# Mutating a nanobody against ribosome hibernation promoting factor

A helix lined with glutamates poses a chemical problem: a binder that covers those carboxylates must replace the hydrogen bonds they made with water. This site, on ribosome hibernation promoting factor from an unclassified Zixibacteria organism, combined such a helix with nonpolar side chains along a neighboring strand. All structures and effects here came from computational prediction, and none was confirmed by experiment.

Target sequence: MQTRITARHYQLNNGIKEFAEERISSLSKFFENIIDVHIILDQERHNQIAELAVKVYGTHLRSKAKSSDMRASIDQAVEKMEQQLKKYKTRLKQKDPEKITRSKTFQMGSLEQPGSF

Starting nanobody: QVQLVESGGGLVQAGGSLRLSCAASGRTSDIIRMGWFRQAQGKEREFVATIGILFGTTYYTNSVKGRFTISRDDATNTVYLQMNSLKPEDTAIYYCAAKTRPSGRDPNRPELYDYWGQGTQVTVSS

Backbone model:
């Protein structure tokens, strides 16, 4: 997994950089095949903006959050990305030929064992 | 479980250099930050340097800035501490530490690190 951090109109300090590292590190818990992560930190008037761009095979995912506090914006952007990665992982399992076959078998009349991860 | 193994300590004259190594093994994918702490005889363990795994963000205690450099080799899960211009005051046991849990707090606090090496002695003679 390659990672980058970019600051636009925002003075990046080690505290914010370290906080972003910690929050982004949690993404690998949801999806092991992340290729690239780019976090962009920006400021616009009173808004502190965090944007994540995540590359996985087959697609790029993006999340963005604004607030008056950069740590909160990073936190929210990561949380949104985690939800997108969960949804993407579910869609991949449904399209996997082995998972599609097993999901059809379990899906025929029940969701009690959905083959979840 | 994470295991940390330090090497590279020893005796050196003031003004000299040493390079410490810390090799991480086990569940190294859980590591988010690695660092060096030191403990001189009769003193509490103190922060020396730390590095983040993803962005390489470094922190140093003031007394080592400009003399010590922390670095990491991603391929080997190894962290280095290059110690230049060594002083007798740098004499201590040097411990490698790994942080695996987010905290949102300054990374200079030893209680935030959940894995520790056995330590390696550095002695700087005058």
């Amino acid at each position: 997994m390659q990672t980058r951090i970019t600051a636009r109109h925002y003075q990046l300090n080690n505290g914010i950089k370290e906080f972003a590292e910690e929050r982004i590190s949690s993404l690998s818990k949801f999806f092991e095949n992340i290729i690239d992560v780019h976090i962009i930190l920006d400021q616009e008037r009173h808004n502190q903006i965090a944007e994540l761009a995540v590359k996985v095979y087959g697609t790029h995912l993006r999340s963005k959050a604004k607030s008056s506090d950069m740590r909160a914006s990073i936190d929210q952007a990561v949380e949104k990305m985690e939800q997108q990665l969960k949804k993407y992982k579910t869609r991949l399992k449904q399209k996997d030929p082995e998972k599609i076959t097993r999901s059809k078998t379990f899906q025929m009349g029940s969701l009690e064992q959905p083959g979840s991860f | 479980q994470v295991q940390l193994v330090e090497s590279g300590g020893g005796l050196v004259q003031a003004g000299g250099s040493l390079r410490l190594s810390c090799a991480a093994s086990g569940r190294t994918s859980d590591i988010i930050r690695m660092g060096w702490f030191r403990q001189a005889q009769g003193k509490e363990r103190e922060f020396v340097a730390t590095i983040g795994i993803l962005f390489g963000t470094t922190y140093y205690t003031n007394s080592v800035k400009g003399r010590f450099t922390i670095s990491r080799d991603d391929a080997t899960n190894t962290v280095y501490l290059q110690m230049n211009s060594l002083k007798p005051e740098d004499t201590a046991i040097y411990y490698c530490a790994a942080k695996t849990r987010p905290s949102g707090r300054d990374p200079n606090r030893p209680e935030l690190y959940d894995y520790w090496g056995q330590g390696t002695q550095v002695t700087v003679s005058s």

Residues are numbered sequentially along each chain, without an antibody numbering scheme, and all mutations are in the nanobody.

In the starting model, CDR2 residues Leu54 and Phe55 lay between the target's first strand and its helix. Nanobody Arg33 and Lys99 formed salt bridges with target Glu21 and Glu22, respectively. This design was the first running best.

## Arg101Lys

Arg101Lys left predicted binding essentially unchanged. Neither side chain at this CDR3 position held a steady target contact, and the swap preserved the charge. The starting design stayed.

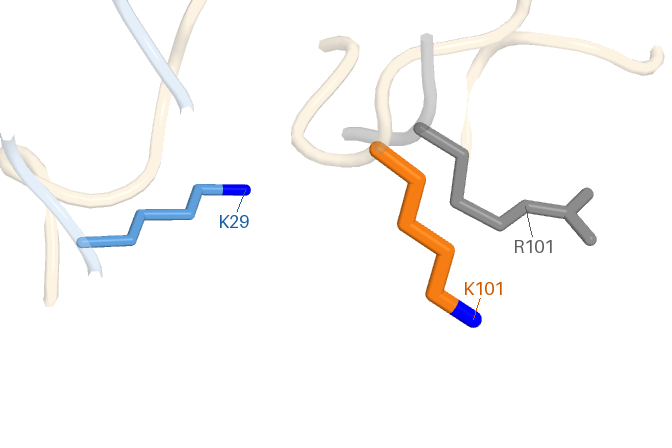
Arg101Lys near target Lys29, with the old side chain gray, the new one orange and target residues blue. Only one of the repeated predictions is pictured each time, with dashes for its possible hydrogen bonds; some don't hold up in repeat predictions, and the text doesn't count them.

## Leu54Phe

Predicted binding was about the same with Leu54Phe, which was not kept. The ring retained leucine's contacts with target Met1, Glu21, Ile24 and Ser25 and added packing against Thr3. Either hydrophobic side chain apparently suited this patch.

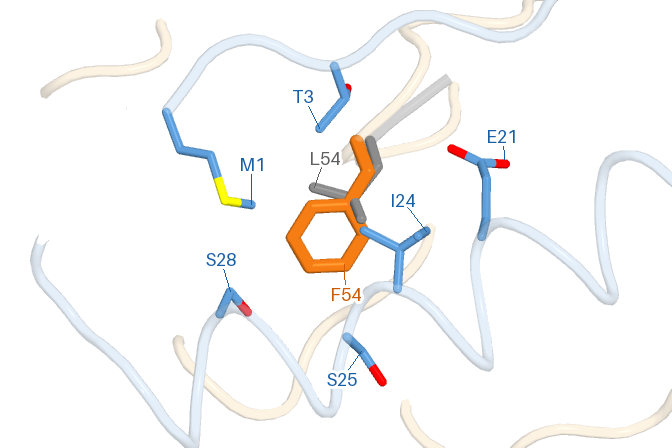
Leu54Phe with target Met1, Thr3, Glu21, Ile24 and Ser25.

## Gly56Arg

Gly56Arg made no appreciable difference to predicted binding. The CDR2 glycine had made a backbone hydrogen bond to target Glu21, whereas arginine only grazed that residue and formed no salt bridge. Glycine stayed.

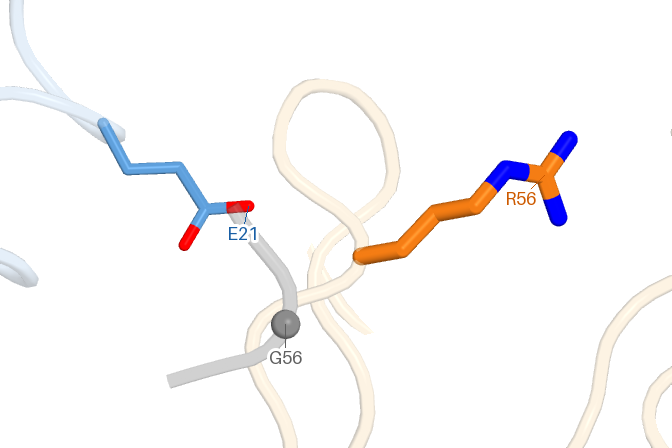
Gly56Arg beside target Glu21.

## Tyr59Asp

Tyr59Asp improved predicted binding and became the running best. The CDR2 tyrosine had rested against target Asn14 and Glu18 and hydrogen-bonded to the backbone of Asn14 and Gly15. Aspartate gave these up and put a negative charge near Glu18, so its own contacts did not explain the gain.

A shift in the interface may have helped. Despite some losses elsewhere, nanobody Arg33 gained a salt bridge with target Glu22, and nanobody Thr57 gained packing on Glu18 and a backbone hydrogen bond to Glu21.

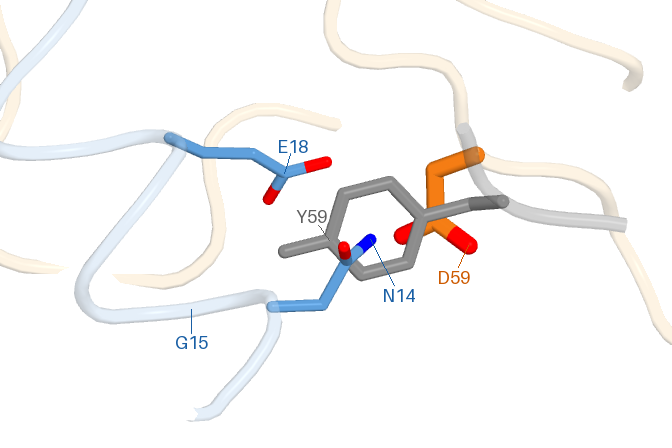
Tyr59Asp with target Asn14, Gly15 and Glu18.

## Ile32Asp

With Ile32Asp, predicted binding was sharply reduced, and the mutant was dropped. The CDR1 isoleucine had lain against target Glu22 and Ser25, but the mutant could not be placed reliably. Replacing a nonpolar contact with a carboxylate beside a glutamate was a plausible cause.

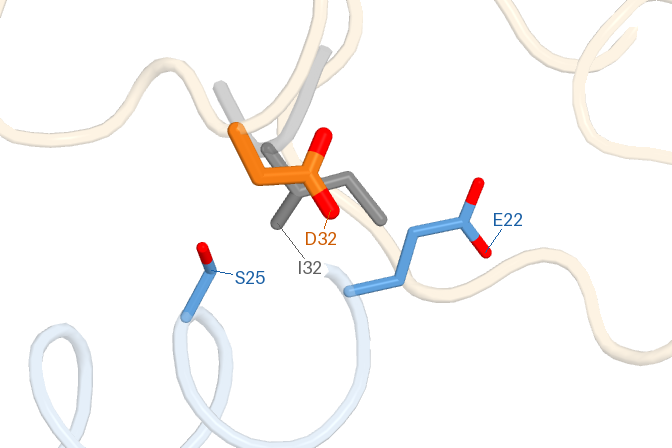
Ile32Asp with target Glu22 and Ser25.

## Thr57Val/Pro102Ile

Thr57Val/Pro102Ile improved predicted binding, and both mutations were carried forward. In CDR2, valine gave up threonine's hydrogen bonding to target Glu21 but extended its packing from Glu18 to Lys17 and Glu21. In CDR3, isoleucine touched target Glu22 and Ser26, where proline had touched Glu22 and Arg23.

Charged side chains have nonpolar stems, which these branched residues may have covered well. Neither mutation could be credited alone.

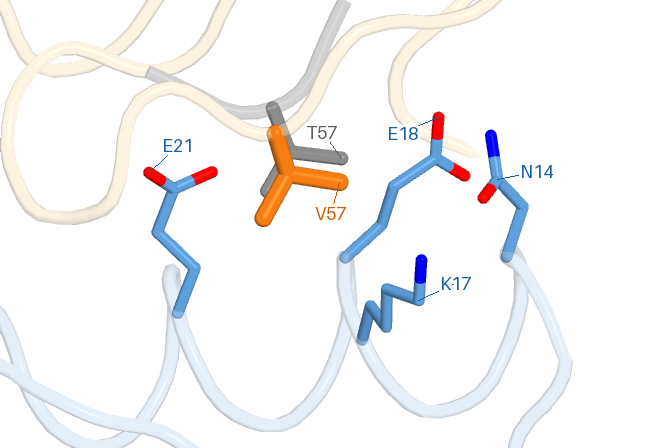
Thr57Val with target Asn14, Lys17, Glu18 and Glu21.

## Ile32Met/Phe55Trp/Gly56Leu/Ser103Ala

Predicted binding was greatly reduced by Ile32Met/Phe55Trp/Gly56Leu/Ser103Ala, which was discarded. No dependable binding mode emerged. The mutations added bulk where Phe55 met target Thr3, Ile5 and Ile24 and where Gly56 bonded to Glu21. They also altered the contact with target Ser25 and removed a hydroxyl bonded to Glu22. Any of these could have contributed.

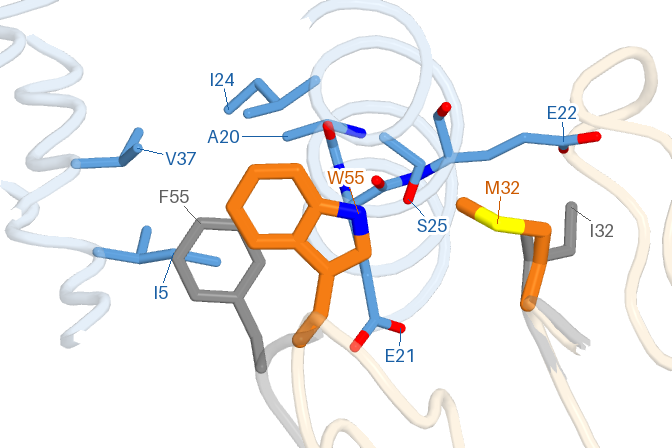
Phe55Trp and Ile32Met, laid onto the earlier design's pose, with target Ile5, Glu21, Ile24 and Ser25.

## Ile32Met/Thr50Arg/Lys99Arg/Pro107Asp

Ile32Met/Thr50Arg/Lys99Arg/Pro107Asp reduced predicted binding steeply and was not kept. Met32 still touched target Ser25, and Arg50, replacing a threonine with no steady contact, formed a salt bridge with target Glu18. However, nanobody Arg33 lost its own bridge to Glu18, Arg99 lost lysine's bridge to Glu22, and Asp107 lost proline's packing on Glu18. The new ion pair evidently did not compensate.

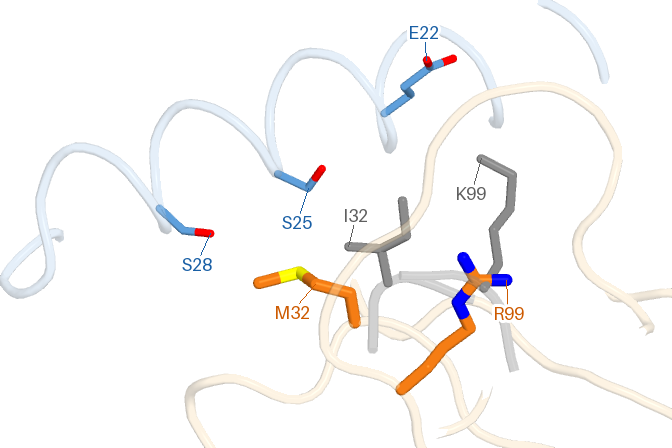
Ile32Met and Lys99Arg with target Glu22, Ser25 and Ser28.

## Lys99His

Lys99His caused a large reduction in predicted binding, so lysine stayed. The CDR3 lysine had formed a salt bridge with target Glu22, and the mutant's position was uncertain. Histidine is shorter and mostly neutral. Since arginine had also missed this bridge, albeit among other mutations, geometry probably mattered alongside charge.

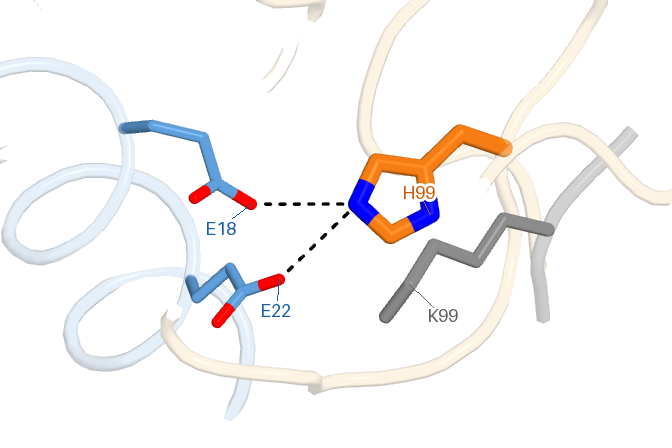
Lys99His with target Glu18 and Glu22.

## Ile32Val/Leu54Asn/Arg101Pro/Gly104Glu

For Ile32Val/Leu54Asn/Arg101Pro/Gly104Glu, predicted binding was heavily reduced, and nothing was carried forward. No reliable complex was obtained. Asparagine made a polar residue of the leucine covering target Met1, Thr3 and Ile24, and glutamate added negative charge near target Glu22. Both were suspects, but could not be separated from shortening Ile32 or stiffening CDR3 with proline.

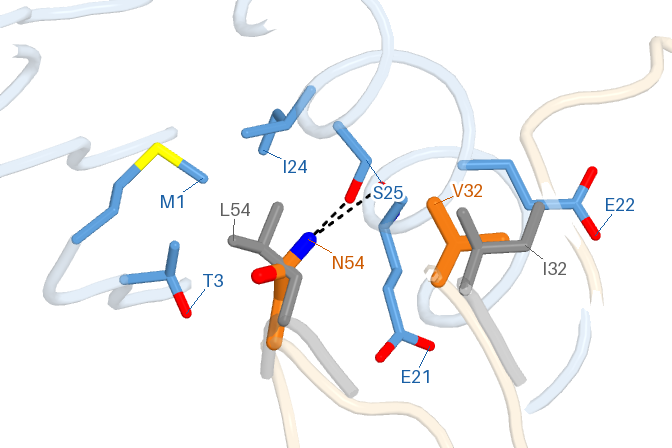
Leu54Asn and Ile32Val with target Met1, Thr3, Glu22, Ile24 and Ser25.

## Gly52Val/Asp59Gln

Gly52Val/Asp59Gln strongly reduced predicted binding and was set aside. Gly52 had only brushed target Glu21, while Asp59 lay against Glu18. Glutamine removed a like-charge pairing, yet the mutant had no convincing placement. Valine may have crowded CDR2, though the contacts did not settle the cause.

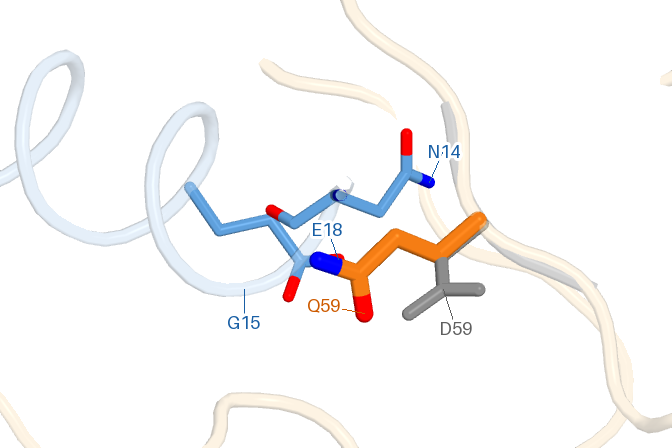
Asp59Gln, laid onto the earlier design's pose, with target Asn14, Gly15 and Glu18.

## Val57Thr/Asp59Tyr

Restoring two starting residues with Val57Thr/Asp59Tyr left predicted binding much reduced, so Val57 and Asp59 stayed. Tyrosine regained its packing and hydrogen bond with target Asn14, but nanobody Thr58 lost its backbone bond there. Threonine only skimmed target Lys17 and Glu21, where valine had packed against both and Glu18. Looser coverage of the helix may have contributed.

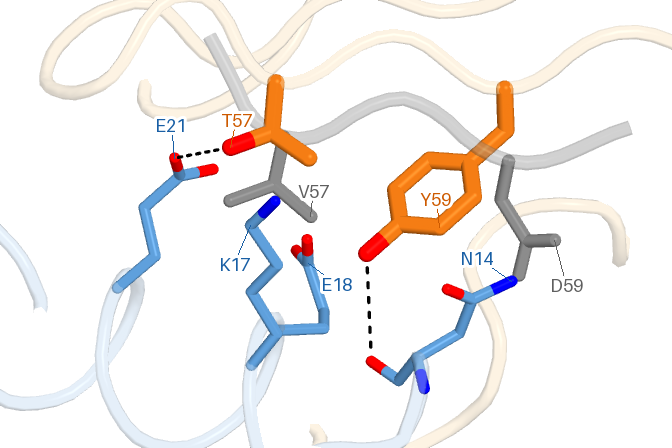
Val57Thr/Asp59Tyr with target Asn14, Lys17, Glu18 and Glu21.

## Phe55Tyr

Phe55Tyr greatly reduced predicted binding and was dropped. Phenylalanine had nestled against target Thr3, Ile5, Glu21 and Ile24, while the mutant could not be positioned with confidence. The added hydroxyl probably lacked room or a hydrogen-bonding partner in this largely nonpolar groove.

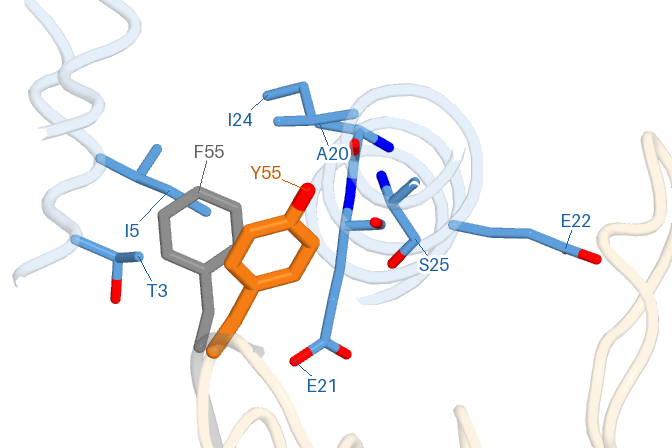
Phe55Tyr, laid onto the earlier design's pose, with target Thr3, Ile5, Glu21 and Ile24.

## Ser103Lys

Predicted binding was severely reduced with Ser103Lys, and serine stayed. This CDR3 residue had hydrogen-bonded to target Glu22 through both backbone and side chain, and the mutant gave no trustworthy complex. Despite its complementary charge, lysine may have been too long for so close an approach.

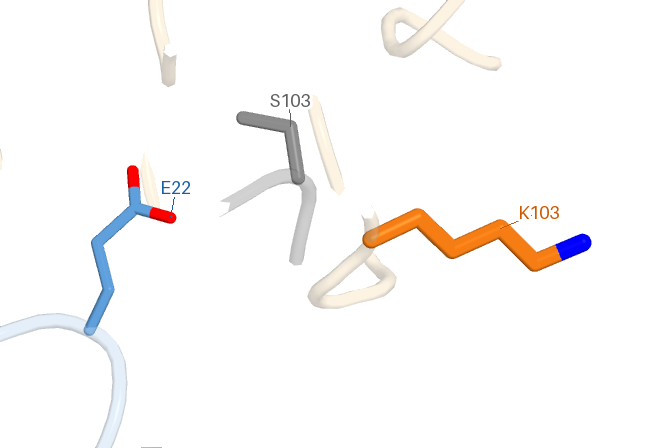
Ser103Lys beside target Glu22.

## Ser29Arg

Ser29Arg improved predicted binding and joined the running best. The CDR1 serine had made no steady contact, whereas arginine reached target Ser28, Lys29 and Glu32, though only lightly. Attraction to Glu32 at the rim of the site may have helped.

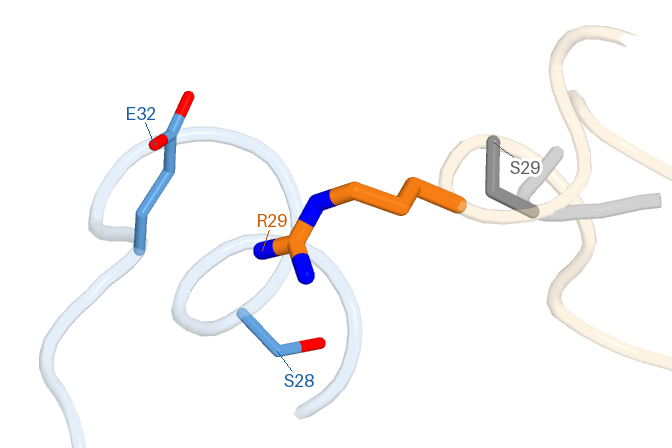
Ser29Arg with target Ser28 and Glu32.

## Phe55Leu/Arg101Lys

Phe55Leu/Arg101Lys reduced predicted binding and was not adopted. Leucine kept target Thr3 and Glu21 and added Arg4, but lost phenylalanine's contacts with Ile5, Ile24 and Ile39. Position 101 was marginal to the interface with either residue, and its swap had been neutral earlier. An underfilled groove was therefore the likelier cause in this background.

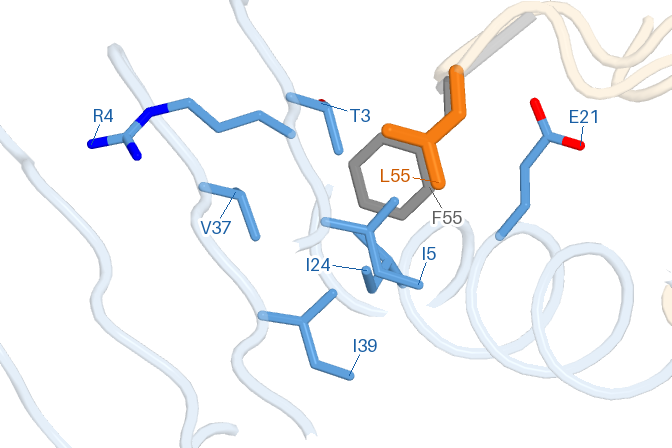
Phe55Leu with target Thr3, Arg4, Ile5, Glu21, Ile24 and Ile39.

## Ile53Thr/Leu54Met/Phe55Leu/Asp106Pro

Ile53Thr/Leu54Met/Phe55Leu/Asp106Pro improved predicted binding, and all four mutations were kept. Methionine extended position 54's packing from target Thr3 and Ile24 to Met1, Ser25 and Ser28. This time Leu55 retained phenylalanine's contacts with target Ile5 and Ile24, suggesting that its fit depended on its neighbors.

Position 53 still only grazed target Glu21. Position 106 had no steady contact before or after, though proline removed a negative charge from a loop facing the acidic helix. No single mutation could take the credit.

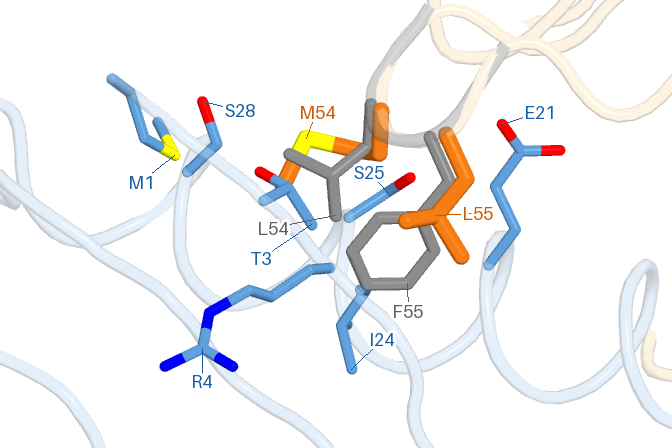
Phe55Leu and Leu54Met with target Met1, Thr3, Arg4, Ile24, Ser25 and Ser28.

## The design and its site

This last mutant was the overall best, with a confidently modelled interface and predicted binding much improved over the start. It carried Ser29Arg, Ile53Thr, Leu54Met, Phe55Leu, Thr57Val, Tyr59Asp, Pro102Ile and Asp106Pro.

Final nanobody: QVQLVESGGGLVQAGGSLRLSCAASGRTRDIIRMGWFRQAQGKEREFVATIGTMLGVTDYTNSVKGRFTISRDDATNTVYLQMNSLKPEDTAIYYCAAKTRISGRPPNRPELYDYWGQGTQVTVSS

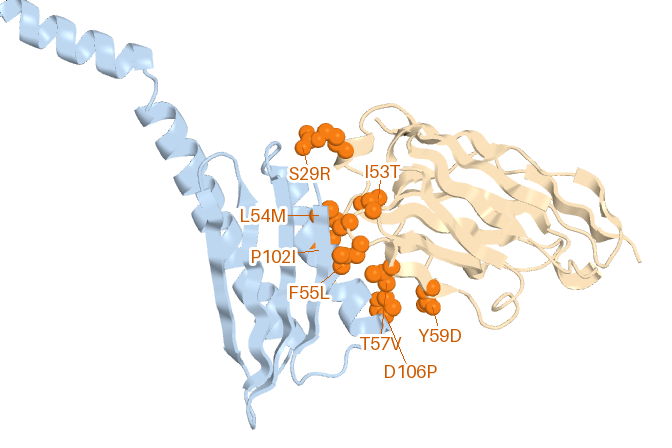
The final complex, with the target pale blue, the nanobody pale orange and side chains that differ from the start as orange spheres.

The predictions favored hydrophobic side chains at nanobody positions 54 and 55, covering target Thr3, Ile5 and Ile24, and branched nonpolar residues at 32, 57 and 102 along the helix. Target Glu21 was held by Arg33 and the CDR2 backbone, and Glu22 by Lys99 and the backbone of Ser103 and Gly104. At the rim, Arg29 ended in a salt bridge with target Glu32. Aspartate was preferred to tyrosine at 59, despite nearby target Glu18.

The predictions disfavored aspartate at 32, tyrosine at 55, histidine at 99 and lysine at 103. Positive charge alone was not enough: the models favored it where it could reach a glutamate without disturbing the existing packing and hydrogen bonds.